A tryptophan at the very end of the chain is the most distinctive residue of this site, which also takes in several helices and acidic loops. The target is a VWA domain-containing protein from Fibrobacter, possibly just one domain of it, and the binder is a 66-residue minibinder. Every structure and outcome here comes from computation, not experiment.

Target: MKELYVIVDVSGSMYAMGKPLIVGNILQTLSACEKLADETDRITVEKIQWDGSANEFESLIEKCNEKKTLLLTDAYSLADSCCKSRVIKDFIENSKDSLYLVLCGGDAMDVSAYKFFSSLNVVLAEDVLKTVEILMSQQDCSTEEEGW

Starting binder: GRDYYYKLIVDAIRKNKKGKLRYKRVFTVYNYEGPFTDEELDKYYDEAAKKYPDGIVVLMLFLRKQ

Predicted structure:
């Protein structure tokens, strides 16, 4: 069994036009990944909501520490939380093998705003399946993969 | 004027013979004139399912700012 944790940012900016659709598509895509599971290699998805506050994020760290995690956010509340909490900043910096920030922003300029997170695993929402493939392959001993 | 466009990503996913999750990006489609119709989405779904019949087809629809 392979676990994937998904933190969904539900703060106010995430309700701007287009972002709820992106989040919904990601969650439906992850549900499809769960349906691919057979008994021996099942992927399970644990969804956790985050209100965008630093205080709540700090409490989520204990649940997600060393767990394969996708953070679905437009990054505004996360950048603010990192400025307010060294604990959050350290968690993100120390989770390079397990945590990916999946950017759910509505415009191309959101990518340039991620210079603040240059040490993080930041991916576009379009690349969520690639990210799941990477995270779930890290749990396998084999490195060769033959393609389709 | 509005400065948004619609983007559709159509992927197929499956597990390969080694049990690993794999995906294929089948289509990337842009519509600068409006949303995709249900008929258009069904057509892309059907084309992807025909090309990759042993995979699950997923559609990801985005509203992006120009």
């Amino acid at each position: 069994m392979k676990e994937l944790y998904v933190i969904v940012d539900v703060s106010g900016s995430m309700y701007a036009m287009g972002k709820p659709l992106i989040v919904g598509n990601i969650l439906q895509t992850l549900s499809a990944c769960e349906k691919l599971a057979d008994e021996t290699d099942r992927i399970t998805v644990e969804k956790i909501q985050w209100d965008g506050s630093a205080n709540e994020f700090e409490s989520l760290i204990e649940k997600c520490n060393e767990k394969k995690t996708l953070l679905l956010t437009d990054a505004y509340s996360l950048a603010d939380s990192c400025c307010k909490s060294r604990v959050i900043k350290d968690f993100i910096e120390n989770s390079k093998d397990s945590l990916y920030l999946v950017l759910c922003g509505g415009d191309a300029m959101d990518v340039s705003a991620y210079k603040f997170f240059s040490s993080l695993n930041v991916v576009l929402a379009e690349d969520v399946l690639k990210t799941v493939e990477i995270l779930m392959s890290q749990q396998d001993c084999s490195t060769e993969e033959e393609g389709w | 004027g509005r400065d948004y466009y619609y983007k559709l990503i159509v992927d197929a996913i499956r597990k390969n013979k080694k049990g690993k999750l794999r995906y294929k990006r089948v289509f990337t489609v842009y519509n600068y004139e409006g949303p995709f119709t249900d008929e258009e989405l069904d057509k892309y779904y059907d084309e992807a399912a025909k090309k990759y019949p042993d995979g699950i087809v997923v559609l990801m629809l985005f509203l992006r700012k120009q």

The binder meets the target mainly through three strands. Each design makes substitutions in the parent, the best binder so far, and is compared with it.

## Design 1

Binder loop residue Lys17 has no steady target contact, and Gly55 only grazes target Trp148. Before Lys17→Phe/Gly55→Ala goes on an order sheet, does it hurt binding?

Prediction: Yes, severely, and the parent stays. No reliable pose emerges. Lost contacts offer little explanation; either substitution might disturb the binder's own loops.

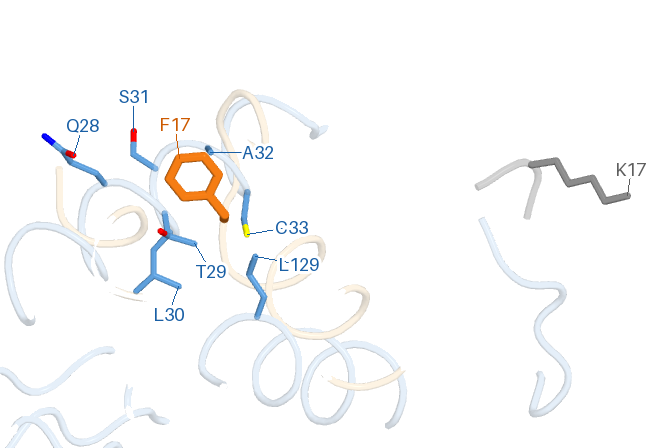
Lys17→Phe laid onto the parent's pose near target Thr29, Ala32 and Cys33, with the old side chain gray, the new one orange and target residues blue. Throughout, dashed lines are the polar contacts of just the one model drawn; the discussion ignores those that don't recur across predictions.

## Design 2

On the second strand, Tyr23 lies against target Leu129, Lys130 and Glu133, and Lys24 against target Trp148. Does the Tyr23→Ser/Lys24→Val variant lose affinity?

Prediction: Yes, affinity is lost, so the parent stands. Ser23 touches target Leu129 and hydrogen-bonds to Lys130 and Glu133, while Val24 still meets target Trp148. Two smaller side chains may bury too little surface.

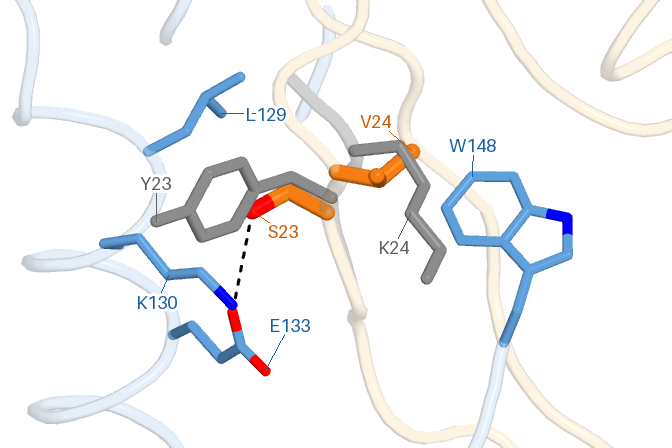
Tyr23→Ser/Lys24→Val with target Leu129, Lys130, Glu133 and Trp148.

## Design 3

With Tyr23 still on that target helix and Gly55 skimming target Trp148, how would Tyr23→Phe/Gly55→Leu change the interaction?

Prediction: It would weaken it, and neither substitution is kept. Phe23 no longer reaches target Glu133. Leu55 rests on target Trp148, but binder Arg14 and Tyr52 each lose a contact there, so the leucine may be crowding the chain's end.

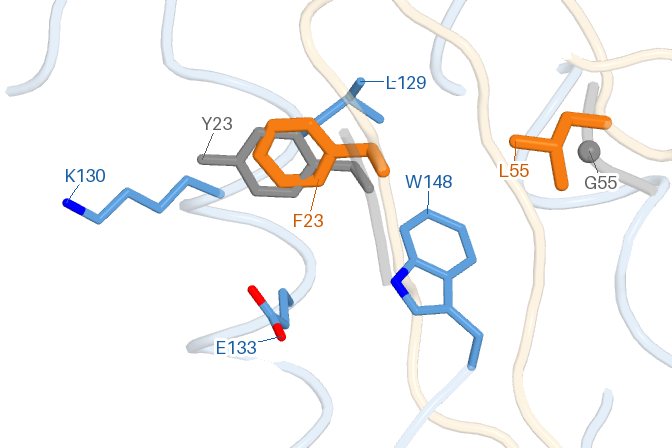
Tyr23→Phe/Gly55→Leu with target Leu129, Lys130, Glu133 and Trp148.

## Design 4

On the first strand, Asp11 touches target Leu129. Lys15 touches target Leu36 and holds Asp41 by a salt bridge and a hydrogen bond to its backbone. Would ordering Asp11→Phe/Lys15→Gln cost us binding?

Prediction: No, it is essentially neutral, and the parent stays. Phe11 meets the same leucine, and Gln15 keeps everything but the salt bridge, which may therefore be dispensable.

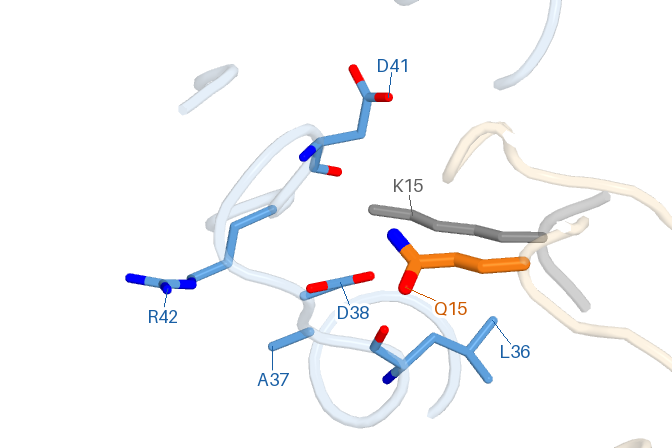
Lys15→Gln with target Leu36, Asp38 and Asp41.

## Design 5

Return to Tyr23, against target Leu129, Lys130 and Glu133. Does the Tyr23→Val variant lose affinity?

Prediction: No, it gains affinity and becomes the parent. Val23 nestles against target Leu129 and Glu133, its backbone hydrogen-bonding to the latter, and binder Arg25 gains a salt bridge to target Asp127. Valine favors strands and may let this one sit closer than a ring does, while offering more nonpolar surface than serine.

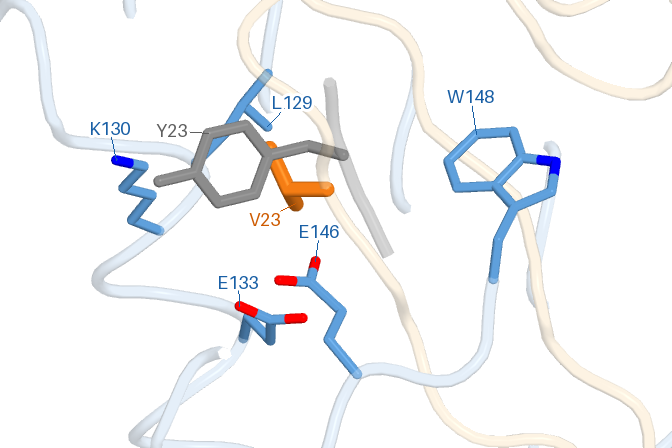
Tyr23→Val with target Leu129, Lys130 and Glu133.

## Design 6

Lys24 rests on target Trp148, and third-strand Lys65 shares a backbone hydrogen bond with target Gly106. How would Lys24→Arg/Lys65→Pro change the interaction?

Prediction: It would strengthen it, and both carry forward. Arg24 stays on the tryptophan, and Pro65 trades the hydrogen bond for packing on the glycine. Arginine's flat, charged tip suits an aromatic ring among acidic residues, and proline may steady the binder's end, but the credit cannot be divided.

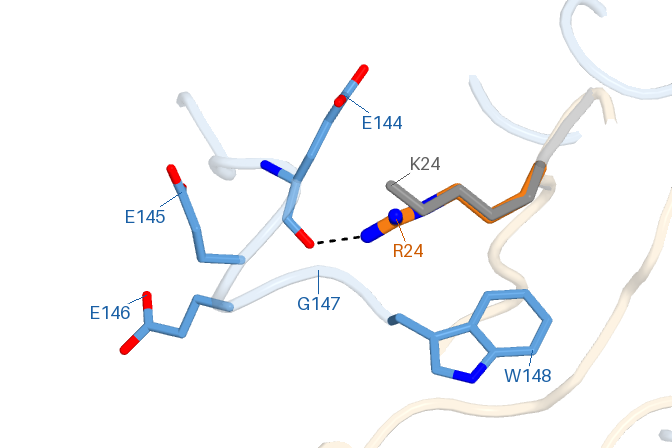
Lys24→Arg with target Glu144, Glu145, Glu146 and Trp148.

## Design 7

Met60, on the third strand, leans on target Thr29. Before we order Met60→Leu, does it hurt binding?

Prediction: Yes, binding suffers, and methionine stays. Leu60 only brushes target Asn25, Thr29, Ala125 and Val128. The shorter, branched side chain seems to find no firm seat in this parent.

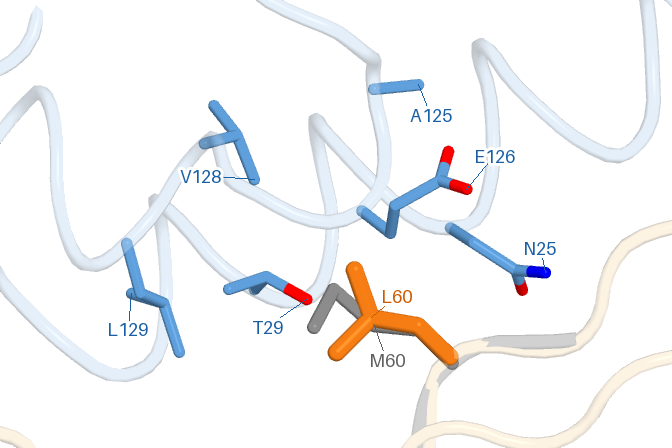
Met60→Leu with target Asn25, Thr29, Ala125 and Val128.

## Design 8

Lys15 now touches target Leu36 and Ala37 and hydrogen-bonds to the Leu36 backbone. Does the Lys15→Thr variant lose affinity?

Prediction: No, affinity is about the same, and the parent remains. Thr15 hardly reaches either residue. As with glutamine earlier, the lysine appears to contribute little that cannot be spared.

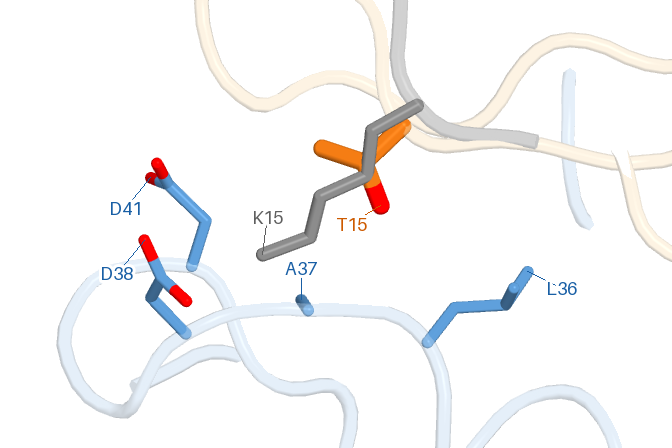
Lys15→Thr with target Leu36, Ala37 and Asp41.

## Design 9

Second-strand Lys20 sits near the like charge of target Lys2. Third-strand Arg64 forms a salt bridge with target Glu126 and a hydrogen bond to the Gly105 backbone. How would Lys20→Ile/Arg64→Tyr change the interaction?

Prediction: It would weaken it drastically, so the parent holds. The binder finds no dependable pose, and this pair alone cannot tell us which substitution is responsible.

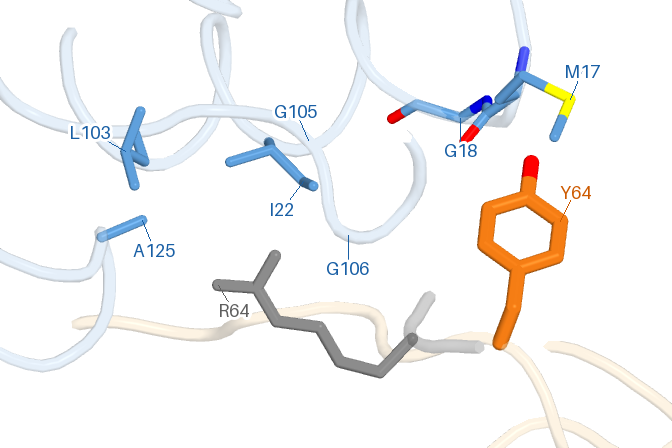
Arg64→Tyr with target Ile22, Gly105 and Gly106.

## Design 10

Phe62 covers target Ile22, Ala125 and Glu126, while Arg64 holds target Glu126 and Gly105. If Phe62→Leu/Arg64→Tyr goes on the order sheet, does binding suffer?

Prediction: No, it actually improves, giving a new parent. Leu62 keeps the same partners, and Tyr64 gives up the polar bonds to lie on target Ile22, Gly105 and Gly106. Binder Leu61 and Leu63 also gain contact with target Leu21. Glycines leave a flat surface for a ring, and the smaller leucine may make room, though neither substitution is tested alone.

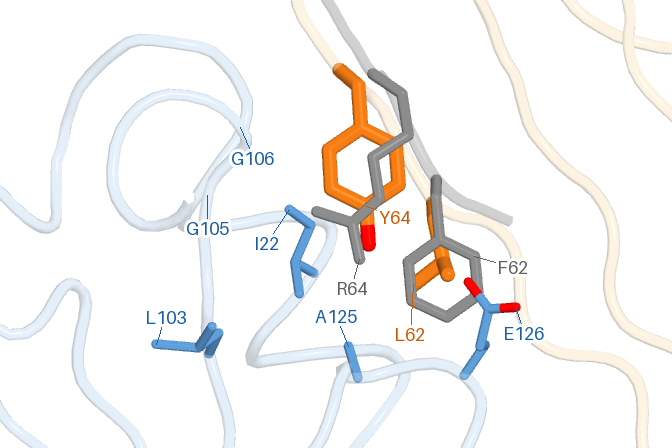
Phe62→Leu/Arg64→Tyr with target Ile22, Gly105, Gly106, Ala125 and Glu126.

## Design 11

In this parent, Met60 touches both target Asn25 and Thr29. Does the Met60→Leu variant lose affinity here?

Prediction: No, affinity is preserved, though the parent stays. Leu60 now settles against target Asn25 and Ile26. The changes at binder positions 62 and 64 may have shifted the strand enough to seat it.

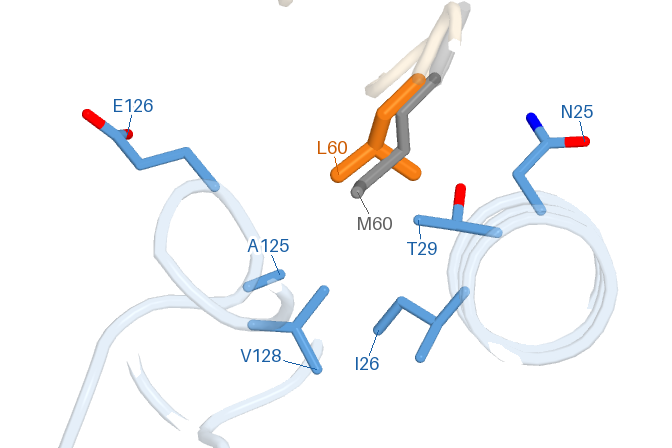
Met60→Leu with target Asn25, Ile26 and Thr29.

## Design 12

Asp11 touches target Leu129, and Met60 spans target Asn25 and Thr29. How would Asp11→Asn/Met60→Leu change the interaction?

Prediction: It likely would not change it, and neither is adopted. Asn11 keeps its contact, and Leu60 again finds target Asn25 and Ile26. Having also accepted phenylalanine, position 11 seems not to need its charge.

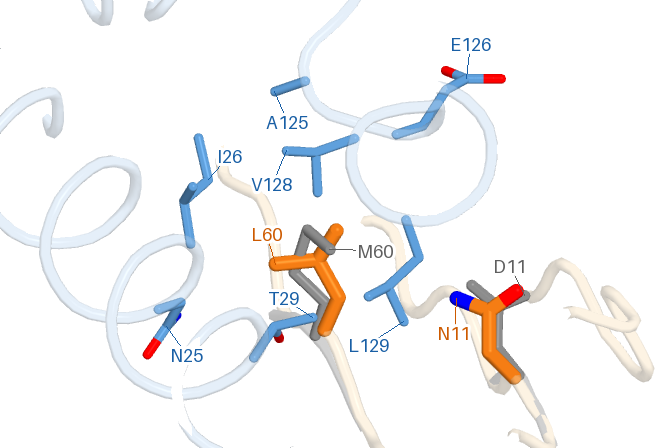
Asp11→Asn/Met60→Leu with target Asn25, Ile26, Thr29 and Leu129.

## Design 13

Lys20, still near target Lys2, now forms a salt bridge with target Asp41, and Met60 lies on target Asn25 and Thr29. Before we order Lys20→Ile/Met60→Leu, does it hurt binding?

Prediction: Yes, badly, and the parent stays. No credible pose appears. Leu60 alone is neutral in this parent, so suspicion falls on Ile20, shared with Design 9. A nonpolar side chain may suit these charged surroundings poorly; the salt bridge cannot be the whole story, since that earlier parent lacks it.

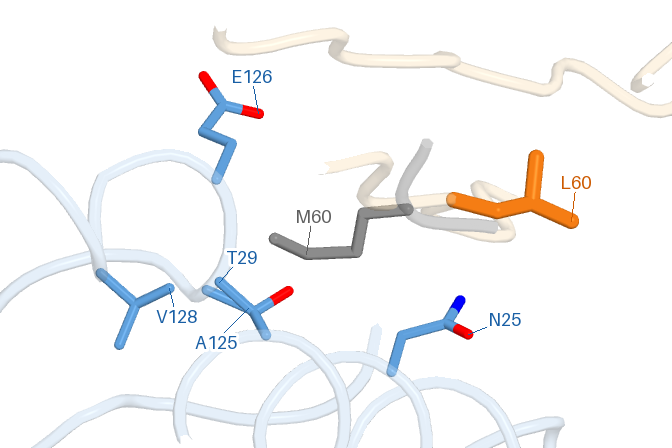
Met60→Leu with target Asn25, Thr29 and Val128.

## Design 14

First-strand Tyr4 touches target Met17, and third-strand Val58 sits between target Thr29 and Leu129. Does the Tyr4→Ile/Val58→Phe variant lose affinity?

Prediction: Yes, a great deal, and it is dropped. Ile4 has no lasting contact, while Phe58 turns toward target Gln28, Thr29 and Ala32. Binder Ile13 and Met60 lose their hold on target Ala32 and Thr29, respectively, suggesting that the ring displaces its neighbors, though losing the tyrosine may matter too.

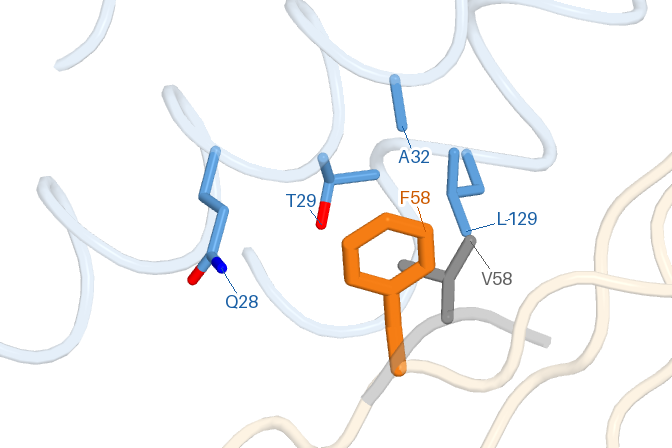
Val58→Phe with target Gln28, Thr29, Ala32 and Leu129.

## Design 15

Two first-strand residues meet target Glu126, Lys7 by a salt bridge and Ile9 by packing. How would Lys7→Ser/Ile9→Arg change the interaction?

Prediction: It would weaken it sharply, leaving the parent in place. The pose becomes too uncertain to read. Moving the positive charge along the strand apparently cannot replace the original pairing of charge and nonpolar cover.

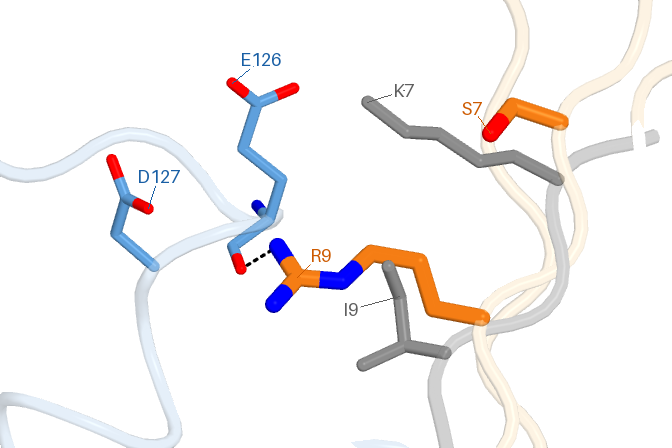
Lys7→Ser/Ile9→Arg with target Glu126 and Asp127.

## Design 16

First-strand Ile13 lies on target Ala32 and Leu36, and Lys20 sits between target Lys2 and Asp41. Would ordering Ile13→Trp/Lys20→Asp cost us binding?

Prediction: Yes, binding suffers, and the parent stands. Trp13 contacts target Ala32 and Cys33, while Asp20 pairs with target Lys2 and reaches Ser137 and Gln138. However, binder Arg22 loses its salt bridge to target Glu133, and binder Arg14 its hydrogen bond to target Trp148. The bulky ring or the reversed charge may pull these strands out of position.

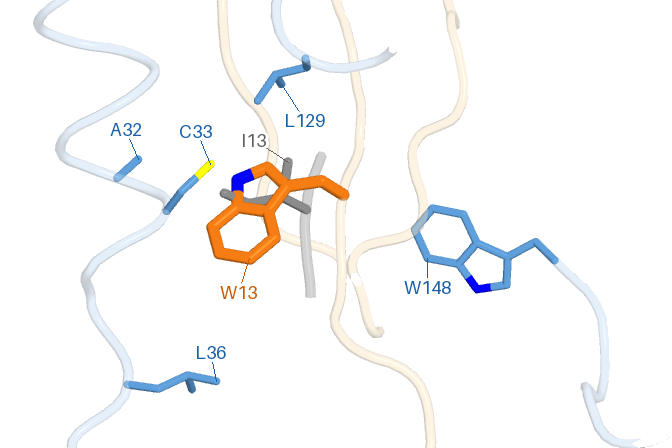
Ile13→Trp with target Ala32, Cys33 and Leu36.

## Design 17

Lys7 pairs with target Glu126, and the binder's own Leu21, on the second strand, fits against target Ile43, Val132 and Glu133. Does the Lys7→Trp/Leu21→Tyr variant lose affinity?

Prediction: Yes, heavily, and neither is kept. Trp7 touches the glutamate without a salt bridge, and Tyr21 shifts to target Leu36, Ile43 and Met136. The lost charge pair, an oversized ring or both could be responsible.

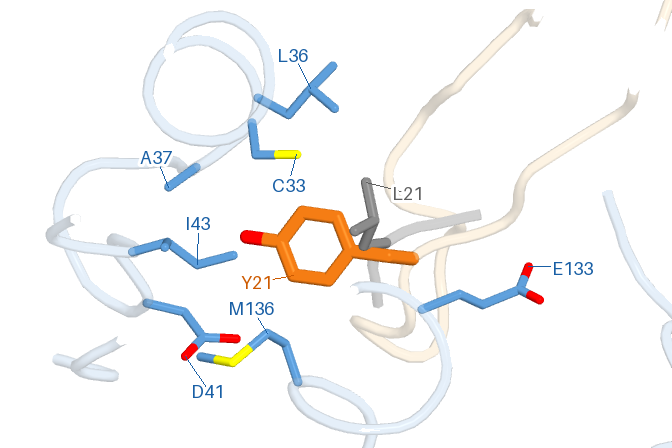
Binder Leu21→Tyr with target Leu36, Ile43, Glu133 and Met136.

## Design 18

Leu62 covers target Ile22, Ala125 and Glu126. How would Leu62→Gln change the interaction?

Prediction: It would weaken it, so leucine stays. Gln62 loses target Ala125, and binder Leu63 slips off target Leu21. A polar amide probably suits this largely nonpolar patch less well than leucine or phenylalanine.

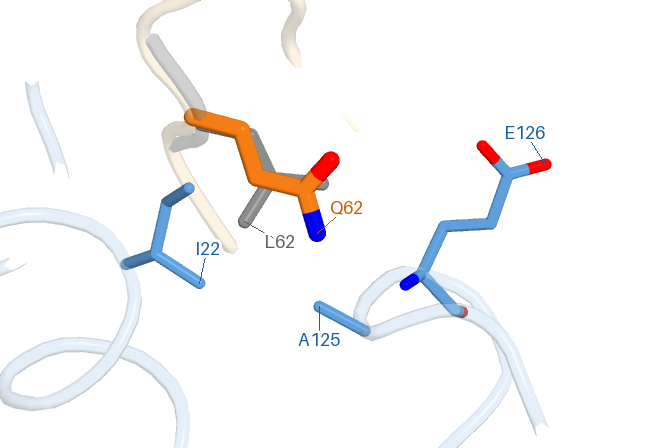
Leu62→Gln with target Ile22, Ala125 and Glu126.

## Design 19

Ile9 rests on target Glu126, and third-strand Leu63 on target Gly18 and Leu21. Before Ile9→Asp/Leu63→Phe goes on the order sheet, does it hurt binding?

Prediction: Yes, greatly, and the parent stays. Asp9 puts a negative charge beside the glutamate. Phe63 keeps its partners, but binder Tyr64 leaves target Ile22 and Gly105. Repulsion is a plausible cause, although the larger ring may contribute.

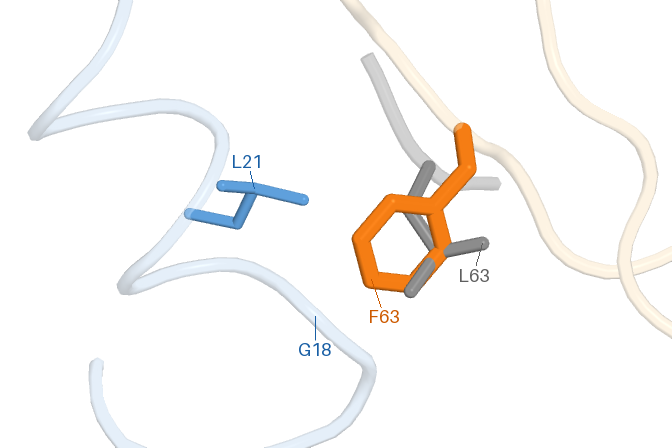
Leu63→Phe with target Gly18 and Leu21.

## What this target wants

The best binder is Design 10, carrying Tyr23→Val/Lys24→Arg/Phe62→Leu/Arg64→Tyr/Lys65→Pro. Its predicted binding is far better than the start's, and its interface is modelled with confidence.

Final binder: GRDYYYKLIVDAIRKNKKGKLRVRRVFTVYNYEGPFTDEELDKYYDEAAKKYPDGIVVLMLLLYPQ

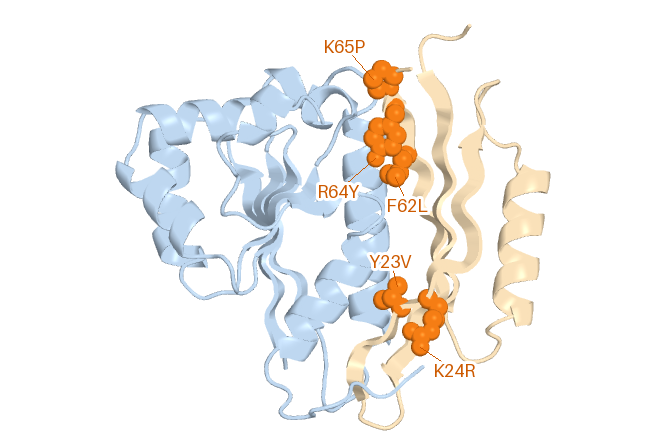
The whole final complex, target pale blue and binder pale orange, with side chains that differ from the start as orange spheres.

The predictions favor compact nonpolar side chains against the target's helices, most clearly binder Val23 on target Leu129 and Glu133, and binder Leu62 on target Ile22 and Ala125. Binder Ile13, Leu21, Val58 and Leu63 extend this packing, and every design placing a ring at one of them fares worse, though always with a second substitution. The favored ring is binder Tyr64, over the target's glycine loop, with Pro65 beside it.

Around target Trp148, the models favor the binder's arginines at 14, 22 and 24. At target Glu126, they favor keeping binder Lys7 and Ile9. Binder positions 11 and 15 appear tolerant, and position 60 accepts leucine in place of methionine only in the later parent. They argue against isoleucine at binder position 20, glutamine at 62 and, less certainly, an acid at 9 or a side chain added to Gly55.